# Side-chain changes in an antibody Fv designed against dihydrofolate reductase

The starting design is an antibody Fv modelled across a patch of helices, loops and a strand on dihydrofolate reductase from a Betaproteobacteria bacterium. All structures and binding outcomes here are predictions, with no experimental measurement behind them.

Target sequence: MTAASVVLVAALARNRVIGLNNDMPWHLPEDLRHFRQITSGHKVVMGRKTFEAILQALGKPLPQRENVVLTRAEGFHHPGCSVVHSLSQALQPSSSHPGPVLVIGGGEIYAQCLPLADALWLTEIDAEFTGDAWFPAFDPAQWQETSRQAHRSASNDLPYAFVEYRRKAGGAS

Starting design: VH: QVQLQESGPGLVAPSQSLSITCTVSGFSLTSYGVNWVRQPPGKGLEWLGMIDSDDDKYYNSALKSRLSISKDNSKSQVFLKMNSLHTDDTARYYCARDGFSYIDYWGQGTTVTVSS VL: DIVLTQSPASLSASVGETVTITCRASGNIEIELAWYQQKQGKSPQLLVYYASLLADGVPSRFSGSGSGTQYSLKINSLQPDDFGSYYCQHGQPKFTFGGGTKLEIK

Folding the sequences together gives this model.
């Protein structure tokens, strides 16, 4: 089997919340800048609700990225994205955007792609939030932390870290 | 621990309706969809339909006119309704967690017998 | 719609043998294929997804392979717990199952 390098990119609270009412429950502009920096030039894979939230917030798809929407809905289309209906199509390497395929949410899409992911690029927010969407639990026995850069937000003193994990070879699941 | 548990009527008369409840735990219905699958005695598996985390619903084309799937996220319950039952609808009915292109966790199933 | 044809429909084998079950798709399914084991009186359980990835906790003596329209599940060194029924499944956009293969002890 041939697969591209697959990376999940997410910001999550200590209790793994990633969203509330199709929005983030925190204010963290440092993460929005970080997200743009690490995802620009890549193929990004998302669910339909995440794509719609981006359209609502920006008025357009994510610029400088190949936007791919993975959905079961056969009638969904938008000129600013490619629509696919299978994980294999979603995770295929891009001919126009080299490097890893980045999975950017939401919770269902993270959960479906986690078994196929080679790495996790997370923003871990060291606080708990009420939410209605979660990042899937991942087994620390299967994942090795390879980088951690701790910060506090200049705007609200919220503690967070940019963290990279890689999948361990041969781990039990 | 991810668990799914079906609860159904056991015995139903032909031409009546079937209602089965799937109660889930260890995951949220806002994060994962749920599939319905049935298995007639001594026979193979037949997919009935599913409801996803976004409340979109998909049905087996041959059965679509008789099926309705719904859910209550706050109660962690998914509901299957099938109308106009025939004796051929006798089967073990499963609910199962959606993995988009596969099913990763299955309930124990509940047997429904359609007989006069 | 995709139709999956499993063969054989039934198979007898002894503990310690190696067996192969096949699943043929009516069109190219690009490795979007899963395998399930169902022991007598139990629910199905996922063995393999994406044609060749083992589900958590599945022993390495199980292996899946294939591409395009032809797929196989191989079980090396059969154990007593391996006897039961096996189903292939494709899920794009609607799920469909193969007819099943019953693996019986010889």
């Amino acid at each position: 089997m041939t697969a591209a390098s697959v990376v999940l990119v997410a910001a999550l609270a200590r209790n793994r919340v990633i969203g509330l009412n199709n929005d983030m429950p925190w204010h963290l502009p440092e993460d929005l800048r970080h997200f743009r920096q690490i995802t620009s030039g890549h193929k990004v894979v998302m669910g339909r609700k995440t794509f719609e939230a981006i359209l609502q917030a920006l008025g357009k798809p994510l610029p400088q990225r190949e936007n791919v929407v993975l959905t079961r809905a056969e009638g969904f289309h938008h000129p600013g994205c490619s629509v696919v209906h299978s994980l294999s199509q979603a995770l295929q390497p891009s001919s126009s955007h080299p490097g890893p395929v980045l999975v950017i949410g939401g919770g269902e899409i993270y959960a479906q792609c986690l078994p196929l992911a080679d790495a996790l690029w997370l923003t871990e927010i060291d606080a708990e939030f009420t939410g209605d969407a979660w990042f899937p639990a991942f087994d620390p026995a299967q994942w090795q932390e390879t980088s951690r850069q701790a910060h506090r937000s200049a705007s609200n003193d919220l503690p967070y870290a940019f963290v990279e994990y890689r999948r361990k070879a041969g781990g039990a699941s | 621990q991810v668990q799914l548990q079906e609860s159904g009527p056991g015995l139903v008369a032909p031409s009546q309706s079937l209602s089965i409840t799937c109660t889930v735990s260890g995951f949220s219905l806002t994060s994962y969809g749920v599939n319905w699958v049935r298995q007639p005695p001594g026979k193979g598996l037949e997919w009935l339909g599913m409801i996803d985390s976004d409340d979109d619903k998909y049905y087996n084309s041959a059965l679509k006119s008789r099926l309705s799937i719904s859910k209550d996220n706050s109660k962690s319950q998914v509901f299957l309704k099938m109308n106009s039952l025939h004796t051929d609808d006798t089967a073990r009915y499963y609910c199962a967690r959606d993995g988009f292109s596969y099913i990763d966790y299955w309930g124990q199933g509940t047997t429904v017998t359609v007989s006069s | 719609d995709i139709v999956l044809t499993q063969s054989p429909a039934s198979l007898s084998a002894s503990v310690g043998e190696t067996v192969t079950i096949t699943c043929r798709a009516s069109g190219n399914i690009e490795i979007e294929l899963a395998w399930y084991q169902q022991k007598q009186g139990k629910s199905p359980q996922l063995l393999v997804y994406y044609a060749s990835l083992l589900a958590d906790g599945v022993p390495s003596r199980f292996s899946g392979s294939g591409s395009g329209t032809q797929y196989s599940l191989k079980i090396n060194s059969l154990q007593p717990d391996d006897f039961g029924s096996y189903y292939c499944q494709h899920g794009q956009p609607k799920f469909t199952f193969g007819g099943g293969t019953k693996l019986e002890i010889k």

Numbering is sequential along each chain, not by an antibody scheme. Binder residues are labelled VH or VL, and unlabelled residues belong to the target.

At the centre, VH Phe100 of CDR-H3 lies among the target's Leu70, Arg72, His85, Ser86, Leu87 and Gln112. VH Asp98 forms a salt bridge with Arg72, and VH Asp56 forms another with Arg48. VL Glu32 hydrogen-bonds to Leu87 and Ser88, while VL Tyr49 and VL Tyr50 cover a hydrophobic patch made of Leu87, Pro115 and Leu116. Each candidate is built from the incumbent, the best design so far, and compared with it.

## 1. VH D55G and VL L53K

With VH D55G and VL L53K, the Fv is predicted to bind about as well as the starting design. VH position 55 makes no lasting target contact as either aspartate or glycine. In CDR-L2, VL Lys53 rests against Leu116, which the leucine only grazed, but the pair brings no net gain. The starting design remains the incumbent.

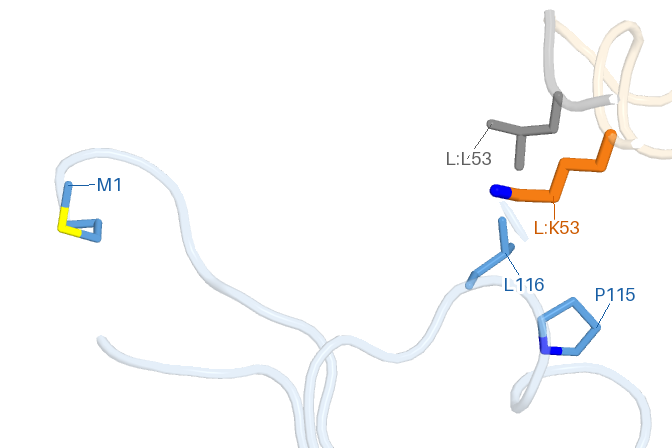
VL L53K beside target Pro115 and Leu116, with the old side chain in gray, the new one in orange and target residues in blue. These views use one predicted model apiece and draw its polar contacts as dashes; the text follows the consensus of the predictions, so the two can differ.

## 2. VH G99S and VH F100E

Introducing VH G99S and VH F100E gives a large decline in predicted binding. VH Gly99 only brushes Gln112, but VH Phe100 fills the central site, and the candidate cannot be placed reliably on the target. Burying a carboxylate in place of an aromatic ring is a plausible cause, although the serine may contribute. Neither change is kept.

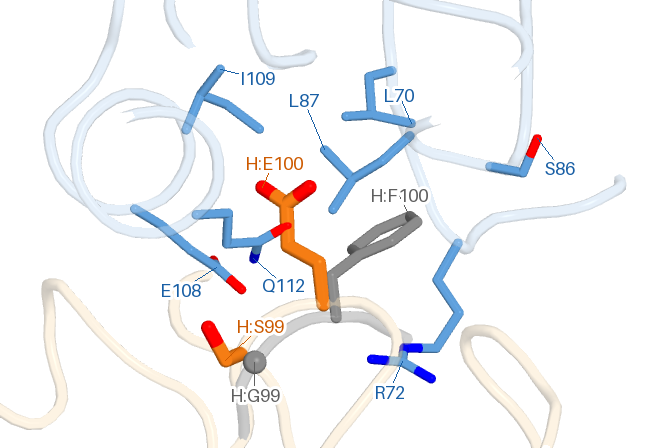
VH G99S and VH F100E laid onto the earlier design's pose, near target Leu70, Arg72, Leu87 and Gln112.

## 3. VH G33F

Against the incumbent, VH G33F likely loses on binding by a wide margin. VH Gly33 in CDR-H1 lightly touches Glu108, and with phenylalanine there the binding position becomes uncertain. There is probably too little room for a ring, and the glycine stays.

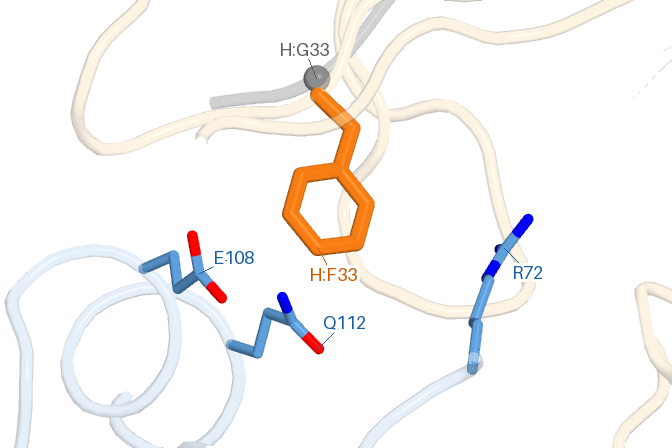
VH G33F with target Arg72, Glu108 and Gln112.

## 4. VL S52K

VL S52K improves predicted binding. Neither serine nor lysine holds a steady target contact at this CDR-L2 position, so direct contacts do not explain the gain. Elsewhere, VH Asp54 now meets Arg48, VL Glu30 meets Ser88 and VL Tyr50 reaches Pro115. Packing is lost between VH Ser28 and Trp134, and between VH Phe100 and Arg72. This candidate becomes the incumbent.

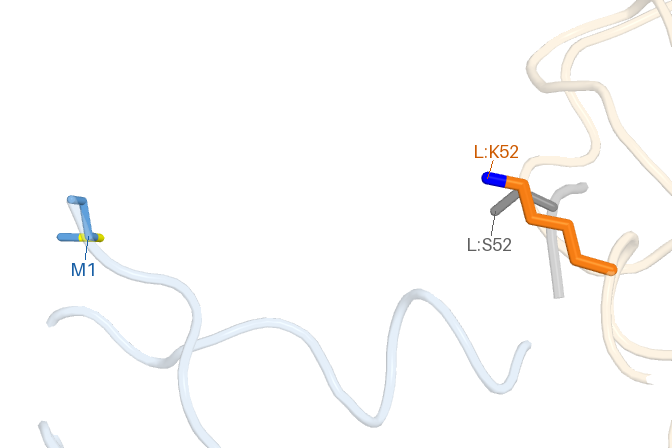
VL S52K with target Met1.

## 5. VH Y102V

The VH Y102V change hurts predicted binding. Neither residue consistently engages the target, and renewed packing of VH Phe100 against Arg72 does not account for a loss. The tyrosine may support the shape of CDR-H3, and it is retained.

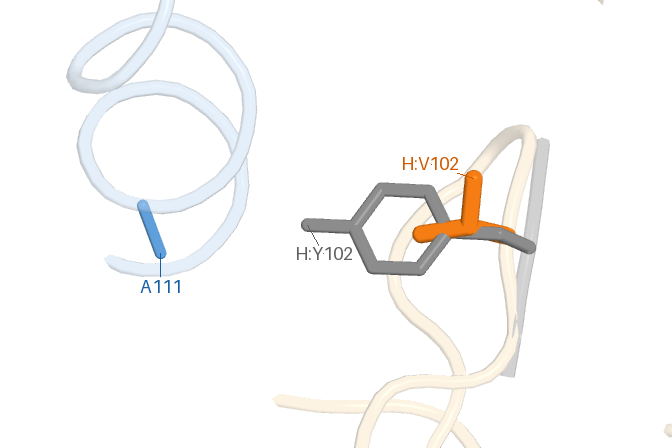
VH Y102V with target Ala111.

## 6. VH D56V and VL E30Q

With VH D56V and VL E30Q, the Fv is expected to bind far more loosely. In the incumbent, VH Asp56 pairs with Arg48 and VL Glu30 hydrogen-bonds to Ser88, whereas the candidate yields no dependable complex. Valine cannot form the salt bridge, while glutamine could still hydrogen-bond, so the VH change is the likelier cause, though it is not tested alone. Both changes are dropped.

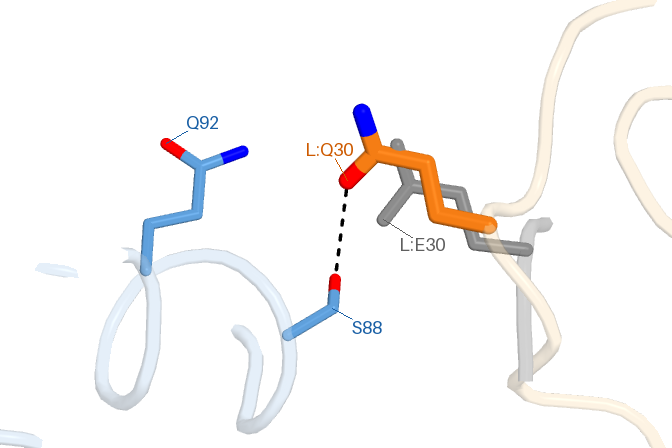
VL E30Q with target Ser88 and Gln92.

## 7. VH S53R

Introducing VH S53R brings a decline in computed binding. The hydrogen bond from VH Ser53 to Glu108 becomes a salt bridge with added packing, but VH Asp54 loses touch with Arg48 and VH Phe100 with Thr71. The long side chain may reach its partner only by displacing its neighbours. The incumbent stands.

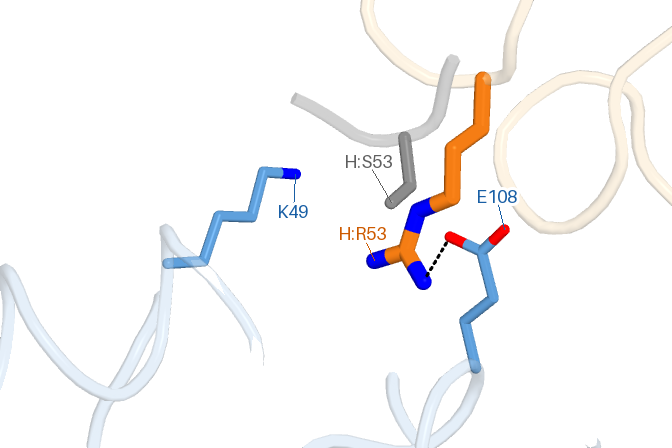
VH S53R with target Lys49 and Glu108.

## 8. VH F100D

Against the incumbent, VH F100D is predicted to lose heavily on binding. VH Phe100 sits against Leu70, Thr71, His85 and Gln112, with its backbone hydrogen-bonded to Arg72. Aspartate leaves the Fv without a well-defined placement. This single change supports the inference from candidate 2 that the site needs nonpolar bulk and tolerates an acid poorly. The phenylalanine stays.

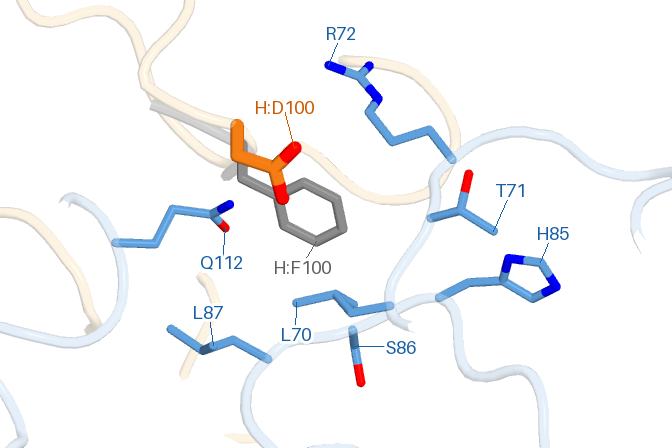
VH F100D among target Leu70, Thr71, Arg72, His85 and Gln112.

## 9. VL Y50L

VL Y50L greatly weakens modelled binding. Leucine still contacts Leu87 and Leu116, but gives up the tyrosine's contact with Pro115 and its hydrogen bond to the Gln112 backbone. VL Glu30 and VL Leu53 also lose packing, and gains elsewhere at Trp134 and Arg72 do not compensate. Hydrophobicity alone seems insufficient here without the ring's reach and hydroxyl. The change is discarded.

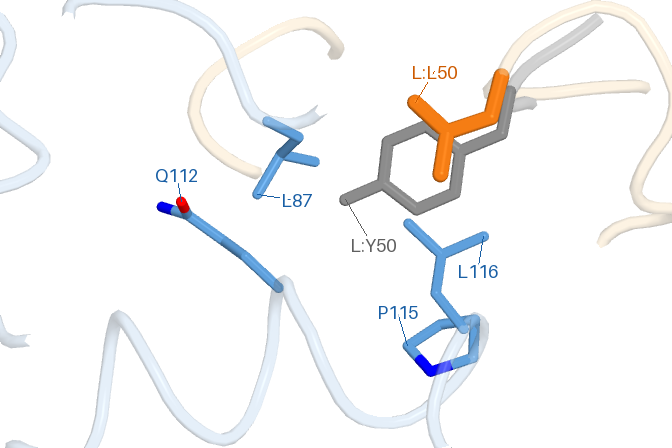
VL Y50L with target Leu87, Gln112, Pro115 and Leu116.

## 10. VL E32D and VL Q92S

The VL E32D and VL Q92S changes together help predicted binding. VL Glu32 hydrogen-bonds to the backbone of Leu87 and Ser88, whereas the shorter aspartate bonds to Ser88 alone. VL Ser92 replaces the glutamine's packing against His85 with a hydrogen bond to that residue's backbone. VL Pro93 gains packing against Arg72, and VH Asp54 loses it against Arg48. Shorter polar side chains may let the VL loops seat more closely, but neither change can be credited separately. Both are carried forward.

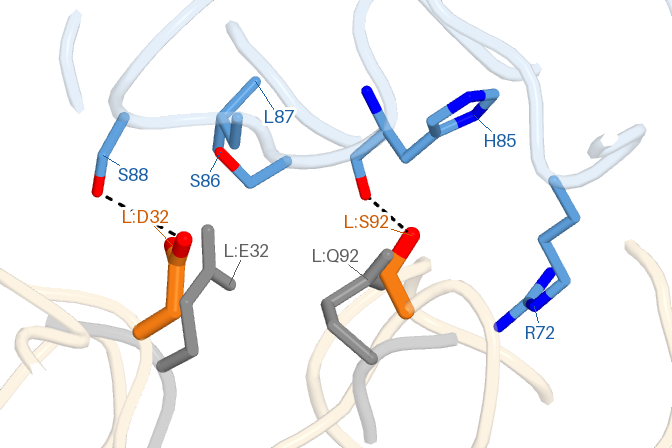
VL E32D and VL Q92S with target Arg72, His85, Leu87 and Ser88.

## 11. VH D52E and VL K94S

With VH D52E and VL K94S, the Fv is predicted to bind more tightly. VH Asp52 has no stable target partner, but glutamate, longer by a methylene, lies against Arg72 and forms a salt bridge with it. VL position 94 makes no persistent contact before or after. The salt bridge is the visible explanation, although removing a lysine may also help indirectly. This candidate becomes the incumbent.

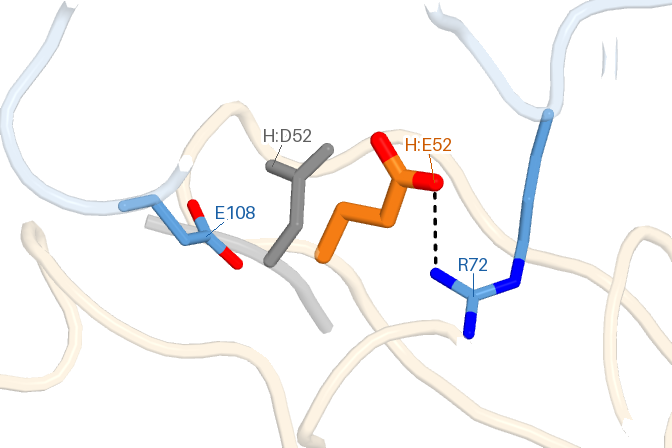
VH D52E with target Arg72 and Glu108.

## 12. VL Y50L and VL P93K

Introducing VL Y50L and VL P93K produces a decline in expected binding. Of the tyrosine's partners, VL Leu50 keeps only Leu116. VL Lys93 forms a salt bridge with Glu74 but lacks the proline's packing and backbone hydrogen bond with Arg72. VL Glu30 and VL Ile31 lose contacts as VH gains some, suggesting a shift in seating. The result agrees with candidate 9, though the lysine's own effect is unresolved. Neither change is kept.

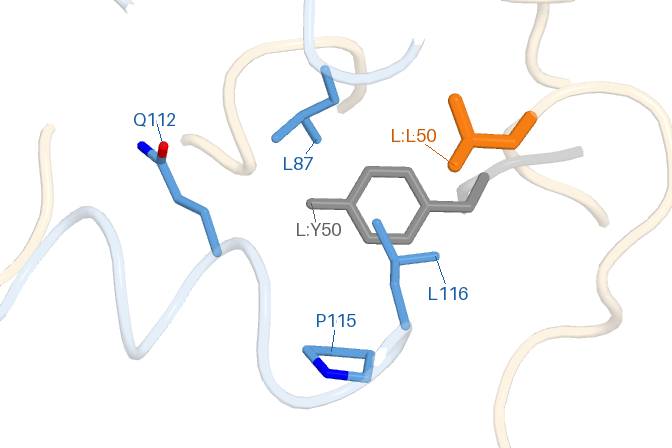
VL Y50L near target Leu87, Gln112, Pro115 and Leu116.

## 13. VH S53E and VL P93L

Against the incumbent, VH S53E with VL P93L likely loses on binding. The serine's hydrogen bond to Glu108 gives way to a close, presumably repulsive, approach of negative charges. VL Leu93 touches Arg72, Glu74 and His85, but the backbone hydrogen bond to Arg72 disappears, as does the bond from VL Ser92 to His85. Either change could be responsible, and both are dropped.

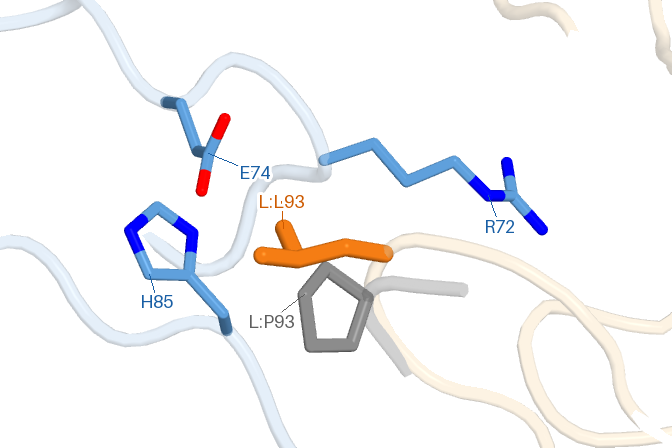
VL P93L with target Arg72, Glu74 and His85.

## 14. VL E30T and VL S92H

VL E30T with VL S92H weakens computed binding. VL Glu30 lies against Ser88 and hydrogen-bonds to the target's Gln92, while threonine bonds to Ser88 instead. VL His92 keeps the bond to the His85 backbone and adds packing. However, VL Ile31 loses its contacts with Ser88 and Leu116, and VL Pro93 its hydrogen bond to Arg72. These neighbouring losses may outweigh the local gains. The incumbent is unchanged.

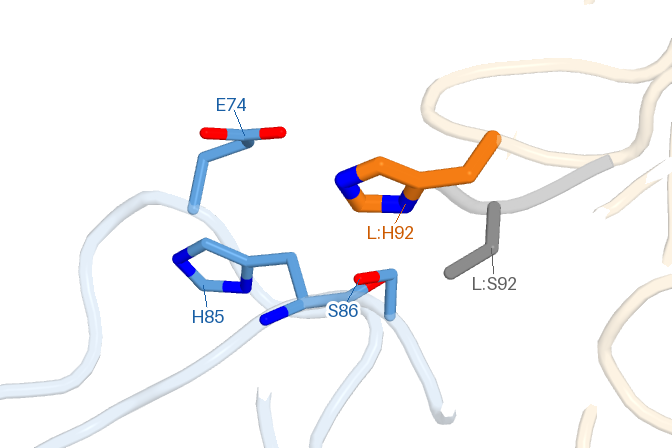
VL S92H with target Glu74, His85 and Ser86.

## 15. VL L53K

The VL L53K change hurts predicted binding. The leucine's nonpolar contact with Pro115 becomes a hydrogen bond to its backbone, and VL Ile31 loses its backbone bond to Ser88. The same change is part of a neutral pair in candidate 1, where lysine meets Leu116, so its cost may depend on the surrounding residues. The leucine is retained.

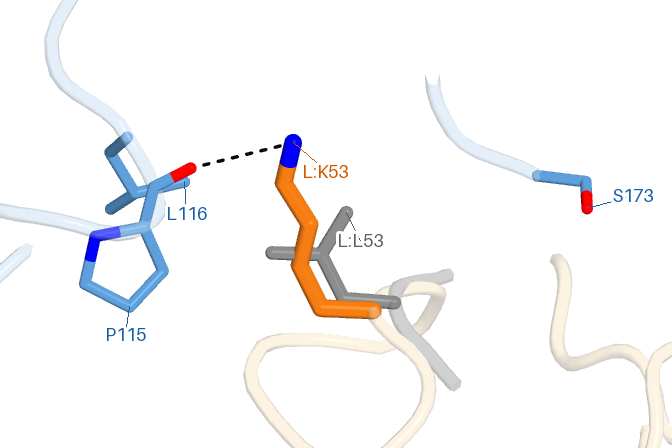
VL L53K with target Pro115, Leu116 and Ser173.

## 16. VH Y32N

With VH Y32N, the Fv is expected to bind more tightly. In the incumbent, VH Tyr32 only skims Glu108 and Ala111, and asparagine keeps just a faint contact with Glu108. VH Asp98 no longer lies close to the like-charged Glu108, so the benefit may come from indirect relief of repulsion. The change is carried forward.

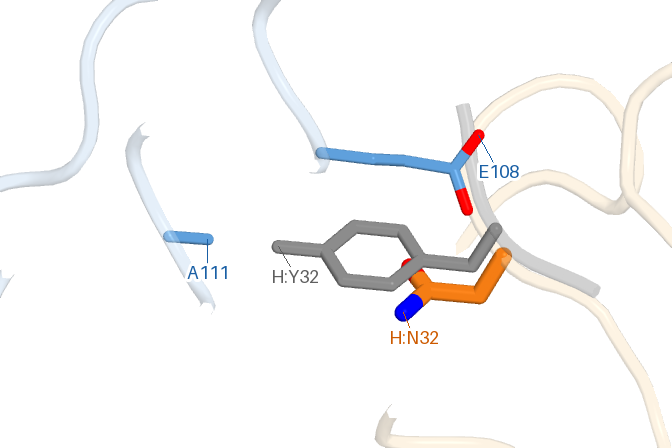
VH Y32N with target Glu108 and Ala111.

## 17. VL D32R and VL Y49W

Introducing VL D32R and VL Y49W gives a steep decline in predicted binding. In the incumbent, VL Asp32 hydrogen-bonds to the side chain and backbone of Ser88, and the framework residue VL Tyr49 rests on Pro115. No convincing bound arrangement emerges for the candidate. Both replacements are larger and arginine reverses the charge, so either could disrupt the fit. Neither is adopted.

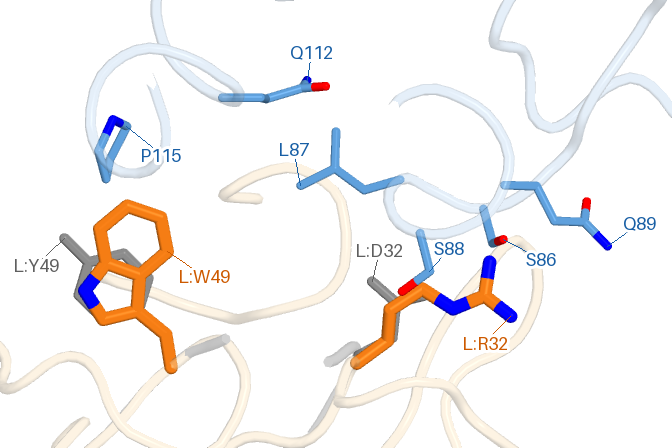
VL D32R and VL Y49W laid onto the earlier design's pose, near target Leu87, Ser88, Gln112 and Pro115.

## The final design and what the target wants

The best design is candidate 16, which carries VH Y32N and D52E with VL E32D, S52K, Q92S and K94S. Its predicted binding is far better than that of the starting design, and its interface is modelled with confidence.

Final design: VH: QVQLQESGPGLVAPSQSLSITCTVSGFSLTSNGVNWVRQPPGKGLEWLGMIESDDDKYYNSALKSRLSISKDNSKSQVFLKMNSLHTDDTARYYCARDGFSYIDYWGQGTTVTVSS VL: DIVLTQSPASLSASVGETVTITCRASGNIEIDLAWYQQKQGKSPQLLVYYAKLLADGVPSRFSGSGSGTQYSLKINSLQPDDFGSYYCQHGSPSFTFGGGTKLEIK

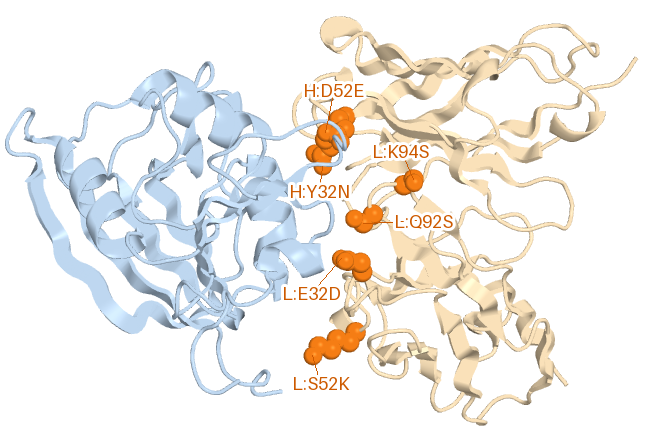
The final complex, with the target in pale blue, the binder in pale orange and side chains that differ from the start as orange spheres.

The predictions favor aromatic anchors: phenylalanine at VH 100, in the site lined by Leu70, His85 and Gln112, and tyrosine at VL 50, across Leu87, Pro115 and Leu116. They also favor acids that can reach the target's arginines, with VH Glu52 and VH Asp98 at Arg72, and VH Asp54 and VH Asp56 at Arg48.

Around these, compact residues fare best. VH Asn32, VH Gly33 and VH Ser53 suit the area near Glu108, VL Asp32 suits Ser88, and VL Ser92 suits the His85 backbone. VL Pro93 against Arg72 and VL Leu53 against Pro115 are worth keeping, as are VL Lys52 and VH Tyr102 despite their lack of steady contacts.

The predictions argue against acids at VH 100, leucine at VL 50, and bulky or charged replacements beside Glu108. A new salt bridge or extra packing tends not to pay when it costs neighbouring contacts.